The target was an ABC transporter.

Target sequence: MSVASGECVAILGHSGSGKSTLLNLIAGLDRPSSGSVTVDGTRVDRLGEAGSAKYRRASIGMIFQFFHLLDDLTVLDNVMVPARLAGMGKGEAKRRAVELLGSLGIDRHAGAYPQRLSGGQRQRVAVARALMNKPALLLADEPTGALDSNSAEGVRRLLLDLNSEGQTILLVTHDAQLAASTAHRTIELVDGAVERDVVNDCGGAGPAARTPLTRPTGAVG

Starting binder sequence: QDSLDNKRYLVKLIRGAKQNEEQTKSYIPFLLSKEELRELKKYVEEYVGEQEIVDAIEEMIND

Computed backbone of the complex, before any changes:
Amino acid sequence: MSVASGECVAILGHSGSGKSTLLNLIAGLDRPSSGSVTVDGTRVDRLGEAGSAKYRRASIGMIFQFFHLLDDLTVLDNVMVPARLAGMGKGEAKRRAVELLGSLGIDRHAGAYPQRLSGGQRQRVAVARALMNKPALLLADEPTGALDSNSAEGVRRLLLDLNSEGQTILLVTHDAQLAASTAHRTIELVDGAVERDVVNDCGGAGPAARTPLTRPTGAVG
Amino acid sequence: QDSLDNKRYLVKLIRGAKQNEEQTKSYIPFLLSKEELRELKKYVEEYVGEQEIVDAIEEMIND
């Protein structure tokens, strides 16, 4: 399968479908049994452990279902983490984090701790964190799964806005409505294999040049 | 100096992660290599001495 730069693609599947395995391959947390993984010109499947961590810091923005915010850090400090770990100076990281929080409508919460926030607000903080290093690819793993309906719609609109601005997004979900209403196309996984690859009528921005994620021989050892 | 400041920052992050291990365990190891975690473990063992942080780093290294 491949994902073009600026595309939003949904991976639709149930628990055990291979969604998490695919995410781990793309993030460089696991190696493919066969084939290759290339993201933004980098052969991810060929990286060593240190190289994979650097790739994840520089090229991947990650959004988790349960946010994974550090409860003893403020919102601002949470957002700064990936940039600080990638070597950005504290002043520059703070300035960028404030800008991202502002664009996401949560800058007034910069000094608050995560437990003061709603689930939707926490997910907006997680999105700001994921965008800090200007990632080539935003990976969203069930980004609305822990949210009420209103908050889920807010996060869906946020993903649409980010994609319309050129952000490549891979959305992993079991929610077919979310996939169809957000992504350019939906790839259905069943038992680790692509069952369907369907272009959606009303998701995302139009396709751009493709960035291959994995290639081609299939999952034989 | 800058290397020491980075280690202090990493200890702060690990300390935060151990307070809510389920919510933050996958985020910190997502960003760091196992070699970086091993170096941090040595630093904590020698200069910080907090066994709970050492144990948290060891869990991150092992999975």

All structures and binding outcomes were computed predictions, untested by experiment.

## Variant 1: Q23F and E36G

In the starting binder, Gln23 made a backbone hydrogen bond to target His68, and Glu36 formed a salt bridge with target Arg57. Together, Q23F and E36G were expected to leave binding about as it was, and the start remained the running best. The new phenylalanine lay against target Leu70, while the glycine made no steady contact. Added nonpolar contact may have offset the lost polar interactions.

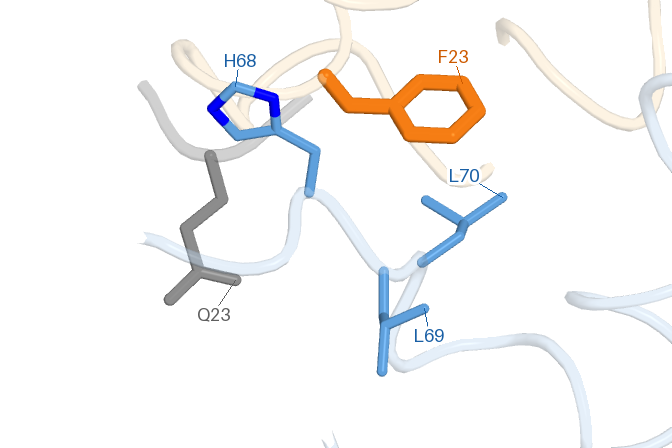
Q23F near target His68, Leu69 and Leu70, with the old binder overlaid on the new pose (old side chain gray, new orange, target residues blue). Throughout, dashed lines are the polar contacts of just the one model drawn; the text goes by what most predictions agree on, which may be fewer bonds.

## Variant 2: F30Y and S33V

Binder Phe30 sat among target Ala27, Leu29, Arg56, Ile60 and Met62, and binder Ser33 touched target Glu49 and Ala50. With F30Y and S33V swapped in, the design ended up a weaker predicted binder. It could not be placed reliably on the target. A tyrosine hydroxyl may suit that largely nonpolar pocket poorly, although the valine could also have contributed.

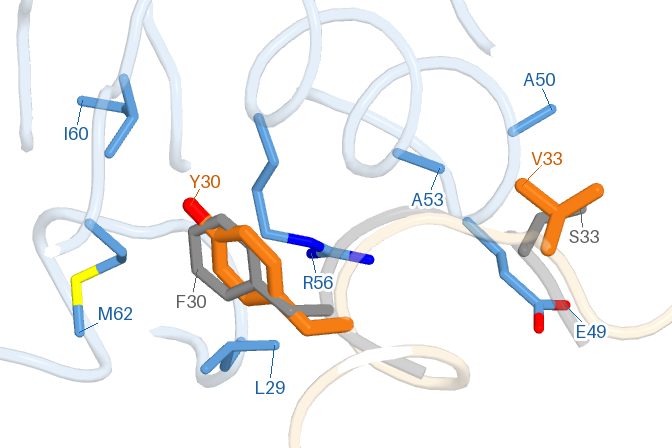
F30Y and S33V with target Leu29, Glu49, Ala50, Arg56, Ile60 and Met62.

## Variant 3: Y27W and L31R

Both mutations fell in binder helix 2, where Tyr27 contacted target Phe64, Val81 and Arg129, and Leu31 contacted target Arg57, Pro82 and Leu85. With Y27W and L31R, predicted binding moved downward. No dependable pose emerged. Tryptophan may have been too bulky, or the new arginine may have been repelled by target Arg57.

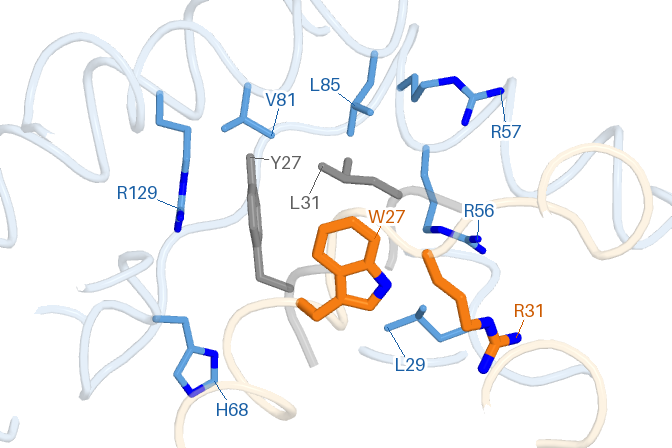
Y27W and L31R with target Arg56, Arg57, Val81, Leu85 and Arg129.

## Variant 4: L31E

Besides its side-chain packing, binder Leu31 made a backbone hydrogen bond to target Arg57. L31E alone was expected to weaken binding greatly. The binder's placement became uncertain, probably because a carboxylate could not replace leucine against nonpolar target Pro82 and Leu85, even with an arginine nearby.

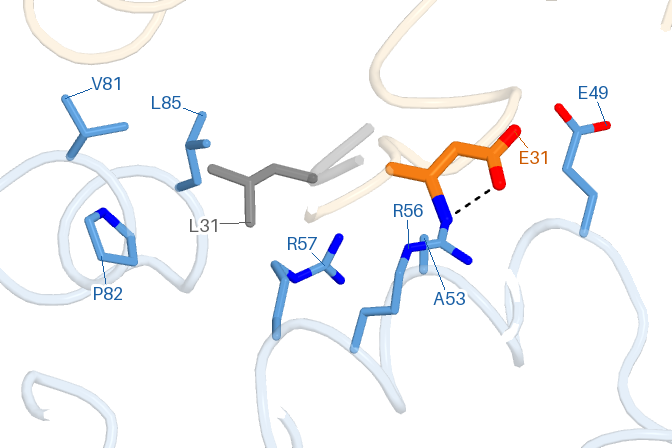
L31E with target Arg57, Val81, Pro82 and Leu85.

## Variant 5: R15Y and F30Y

Binder Arg15, in helix 1, only grazed target Asp72, whereas binder Phe30 occupied the pocket around target Ile60 and Met62. Introducing R15Y and F30Y gave a weaker predicted binder, with no reliable pose. Both variants containing F30Y had thus fared worse, consistent with a cost for burying the hydroxyl, though neither isolated it.

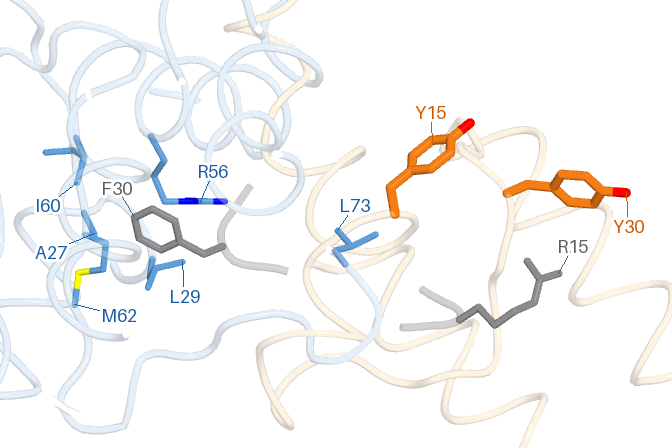
R15Y and F30Y overlaid on the earlier design's pose, with target Leu29, Arg56, Ile60, Met62 and Leu73.

## Variant 6: Y9G

Binder Tyr9, in helix 1, rested against target Arg84 and Leu85. For Y9G, predicted binding fell sharply. No trustworthy contacts could be assigned. Glycine removes side-chain packing and favors helices poorly, and either effect could have mattered.

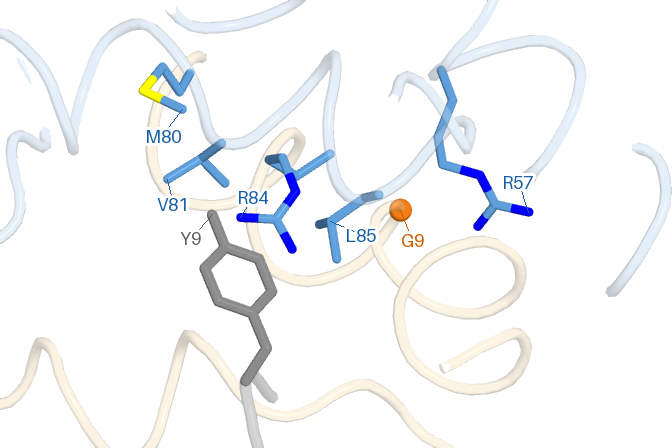
Y9G overlaid on the earlier design's pose, with target Val81, Arg84 and Leu85.

## Variant 7: Y9F and L32M

Y9F removed the hydroxyl from the ring beside target Arg84 and Leu85, and L32M changed a loop residue that brushed target Ala53, Arg56, Arg57 and Leu85. The pair was expected to leave binding essentially unchanged and was not kept. The phenylalanine touched target Asp77, Val81 and Arg84, and the methionine reached target Leu85. The hydroxyl appeared dispensable in this setting.

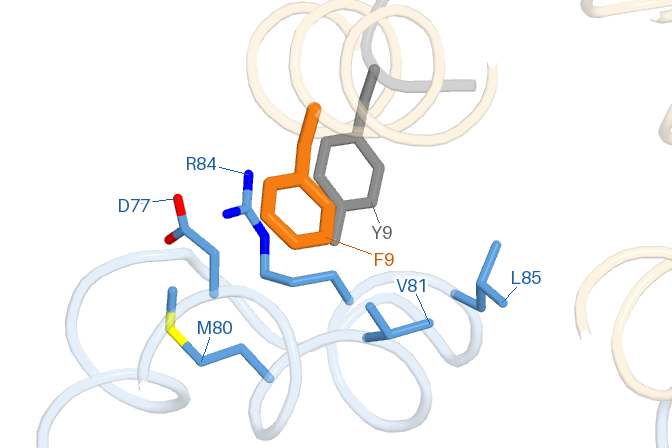
Y9F with target Asp77, Val81, Arg84 and Leu85.

## Variant 8: R15Y and I28T

Binder Arg15 and Ile28 made only marginal contact, with target Asp72 and Leu70 respectively. With R15Y and I28T in place, the design ended up a far weaker predicted binder. It had no reliable pose, and the original contacts did not explain so large a loss. Threonine may have destabilized helix 2 or the binder's own core.

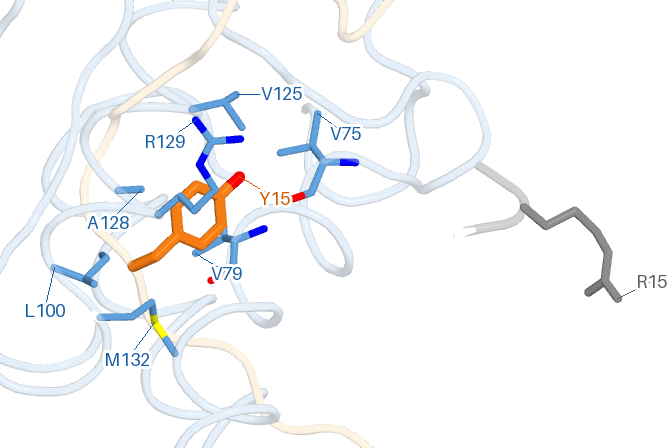
R15Y overlaid on the earlier design's pose, with target Val75, Val79, Val125 and Arg129.

## Variant 9: D2L and Q19D

Binder Asp2 had no steady target contact, while Gln19, in a binder loop, lay against target Asp72. With D2L and Q19D, predicted binding moved upward, and this variant became the running best. Neither new residue held a steady contact. Elsewhere, binder Leu32 gained a backbone hydrogen bond to target Arg56, and binder Leu13 exchanged target Leu85 for Leu73, while some other contacts lapsed. The benefit was probably indirect and could not be assigned to either mutation.

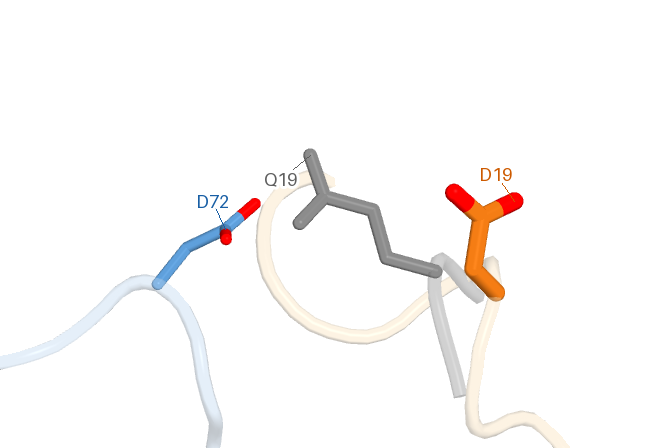
Q19D beside target Asp72.

## Variant 10: Y9T

In the new running best, binder Tyr9 contacted target Val81, Arg84 and Leu85. Y9T was expected to weaken binding. Threonine made no lasting target contact, and binder Tyr27 and Phe30 lost some packing, although binder Asp5 gained a salt bridge with target Arg84. In this background, the short side chain apparently could not reach the target.

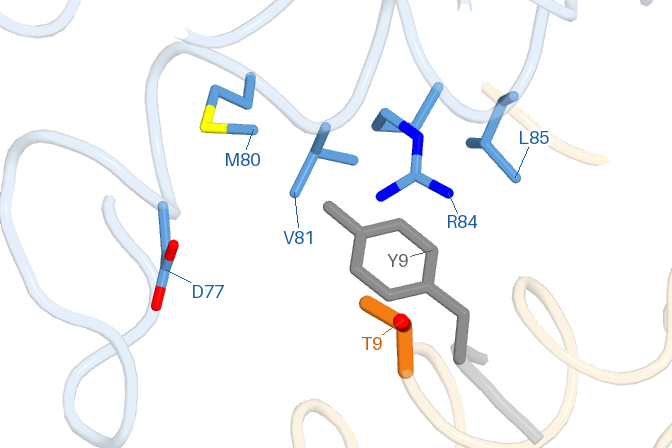
Y9T with target Asp77, Val81, Arg84 and Leu85.

## Variant 11: L13A and P29K

Binder Leu13, in helix 1, contacted target Leu70, Leu73 and Val81, and binder Pro29, in helix 2, grazed target Arg56. Swapping in L13A and P29K produced a far stronger predicted binder, which became the running best.

The alanine retained only target Leu70, and the lysine still scarcely touched target Arg56. Binder Asp5 formed a salt bridge with target Arg84, while binder Tyr9 left target Leu85, reached target Leu73 and hydrogen-bonded to the backbone of target Val81. A smaller residue at position 13 may have let helix 1 settle differently, and removing proline may have steadied helix 2. Their contributions were not separated.

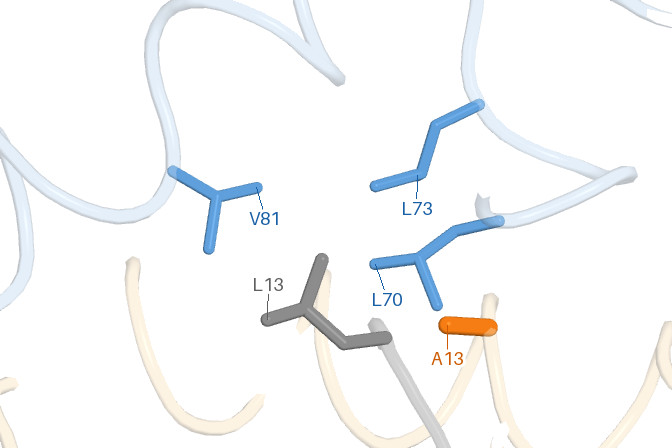
L13A with target Leu70, Leu73 and Val81.

## Variant 12: Q23E and F30W

Binder Gln23 touched target His68, and binder Phe30 lay against target Arg56, Ile60 and Met62. With Q23E and F30W, predicted binding showed no clear movement, and neither was kept. The glutamate still touched target His68, while the tryptophan additionally reached target Ala27, Leu29 and Phe64. The pocket seemed to accept a larger ring, but the extra contact brought no evident net gain.

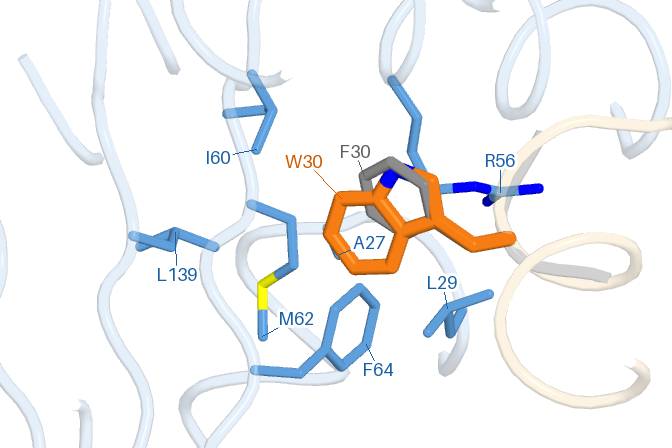
F30W with target Ala27, Leu29, Arg56, Ile60, Met62 and Phe64.

## Variant 13: N20D and S33W

Binder Asn20 hydrogen-bonded to the backbone of target Leu69, and binder Ser33 lay against target Glu49 and Ala50. The loop mutations N20D and S33W were expected to weaken binding substantially. The aspartate sat close to the like charge of target Asp71. The tryptophan added contact with target Ala53, but binder Lys34 lost its backbone hydrogen bond and packing with target Glu49. Charge repulsion and displacement of the neighboring backbone were both plausible causes.

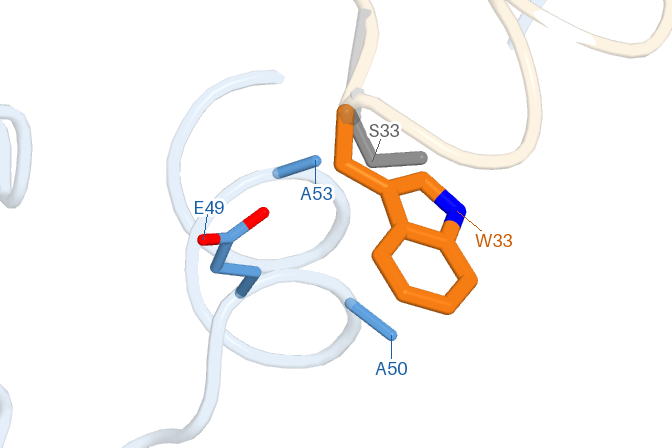
S33W with target Glu49, Ala50 and Ala53.

## Variant 14: G16S and S26E

Binder Gly16 lightly touched target Asp71 and Asp72, as binder Ser26 did target Phe64 and His68. With G16S and S26E introduced, the design ended up a weaker predicted binder. The new serine hydrogen-bonded to target Asp72 and the glutamate to target His68, but binder Tyr9 lost its bond to the backbone of target Val81. The contacts did not clearly explain the decline; stripping water from these polar groups may have cost more than their bonds returned.

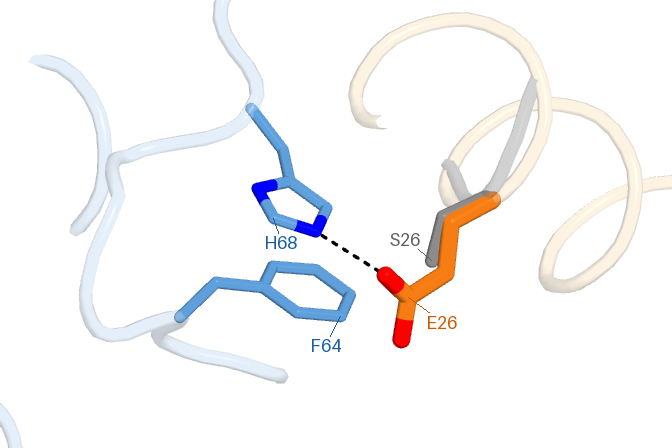
S26E with target Phe64 and His68.

## Variant 15: Y9T

With L13A and P29K now present, binder Tyr9 contacted target Leu73, Val81 and Arg84 and hydrogen-bonded to the Val81 backbone. For Y9T, the predicted direction was upward, making this variant the running best. Threonine rested against target Leu73, and binder Leu31 gained contact with target Pro82. The same mutation had been unfavorable in variant 10, so its effect depended on the background. Alanine at binder position 13 may have allowed a short side chain at position 9 to approach the target.

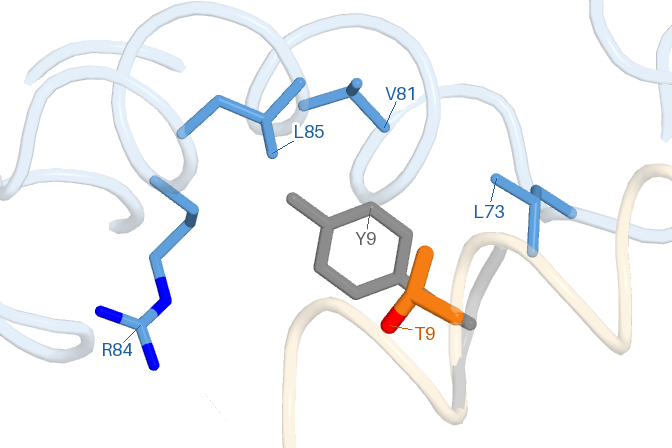
Y9T with target Leu73, Val81, Arg84 and Leu85.

## Variant 16: A13L and E35N

Binder Ala13 contacted target Leu70, and binder Glu35, in helix 3, only brushed target Glu49. A13L and E35N were expected to weaken binding markedly. The leucine touched target Leu70 and Leu73, binder Thr9 lost its hold on target Leu73, and the asparagine had no steady contact. Leucine probably crowded out the threonine, in keeping with variant 10, although an effect of E35N could not be excluded.

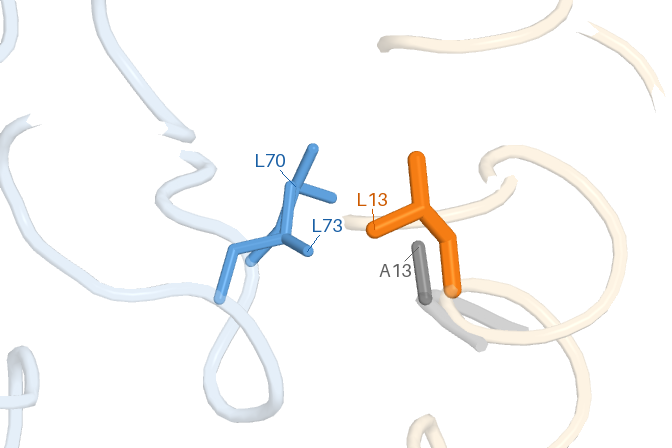
A13L with target Leu70 and Leu73.

## Overall best and target preferences

Variant 15 was the best design overall. It carried D2L, Y9T, L13A, Q19D and P29K, had a confidently modelled interface, and was predicted to bind far better than the start.

Final binder sequence: QLSLDNKRTLVKAIRGAKDNEEQTKSYIKFLLSKEELRELKKYVEEYVGEQEIVDAIEEMIND

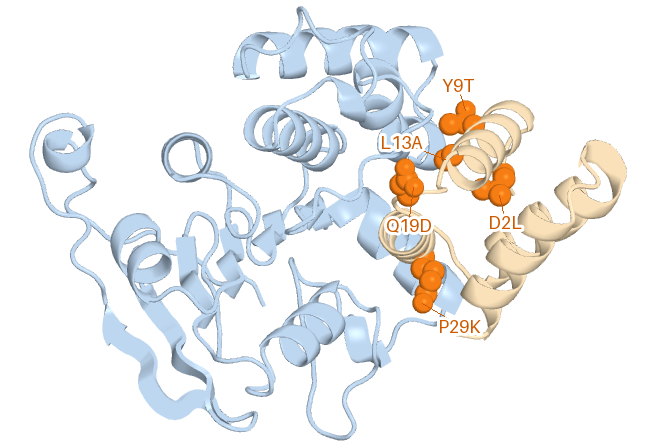
The final complex, with the target pale blue, the binder pale orange and side chains differing from the start as orange spheres.

The predictions favored an interface built around the hydrophobic face of binder helix 2: Tyr27 against target Phe64, Leu70 and Arg129; binder Phe30 against target Arg56, Ile60 and Met62; and binder Leu31 against target Pro82 and Leu85. Tryptophan appeared tolerated at position 30. In binder helix 1, they favored a small Ala13 against target Leu70, with Thr9 against target Leu73. While Leu13 and Pro29 remained in the binder, position 9 did better with an aromatic ring.

Polar contacts surrounded this core. Binder Asn20 hydrogen-bonded to target Leu69 and Asp71, and binder Ser33 and Lys34 met target Glu49. Binder Asp5 and Glu36 paired with target Arg84 and Arg57, respectively, though neither salt bridge was shown to be essential.

The clearest binder residues to avoid, according to the predictions, were glutamate at position 31 and glycine at 9. Paired mutations also argued, less directly, against arginine at 31, tyrosine at 30, tryptophan at 27, threonine at 28, acidic residues at 20 or 26, and larger side chains at 13 or 33.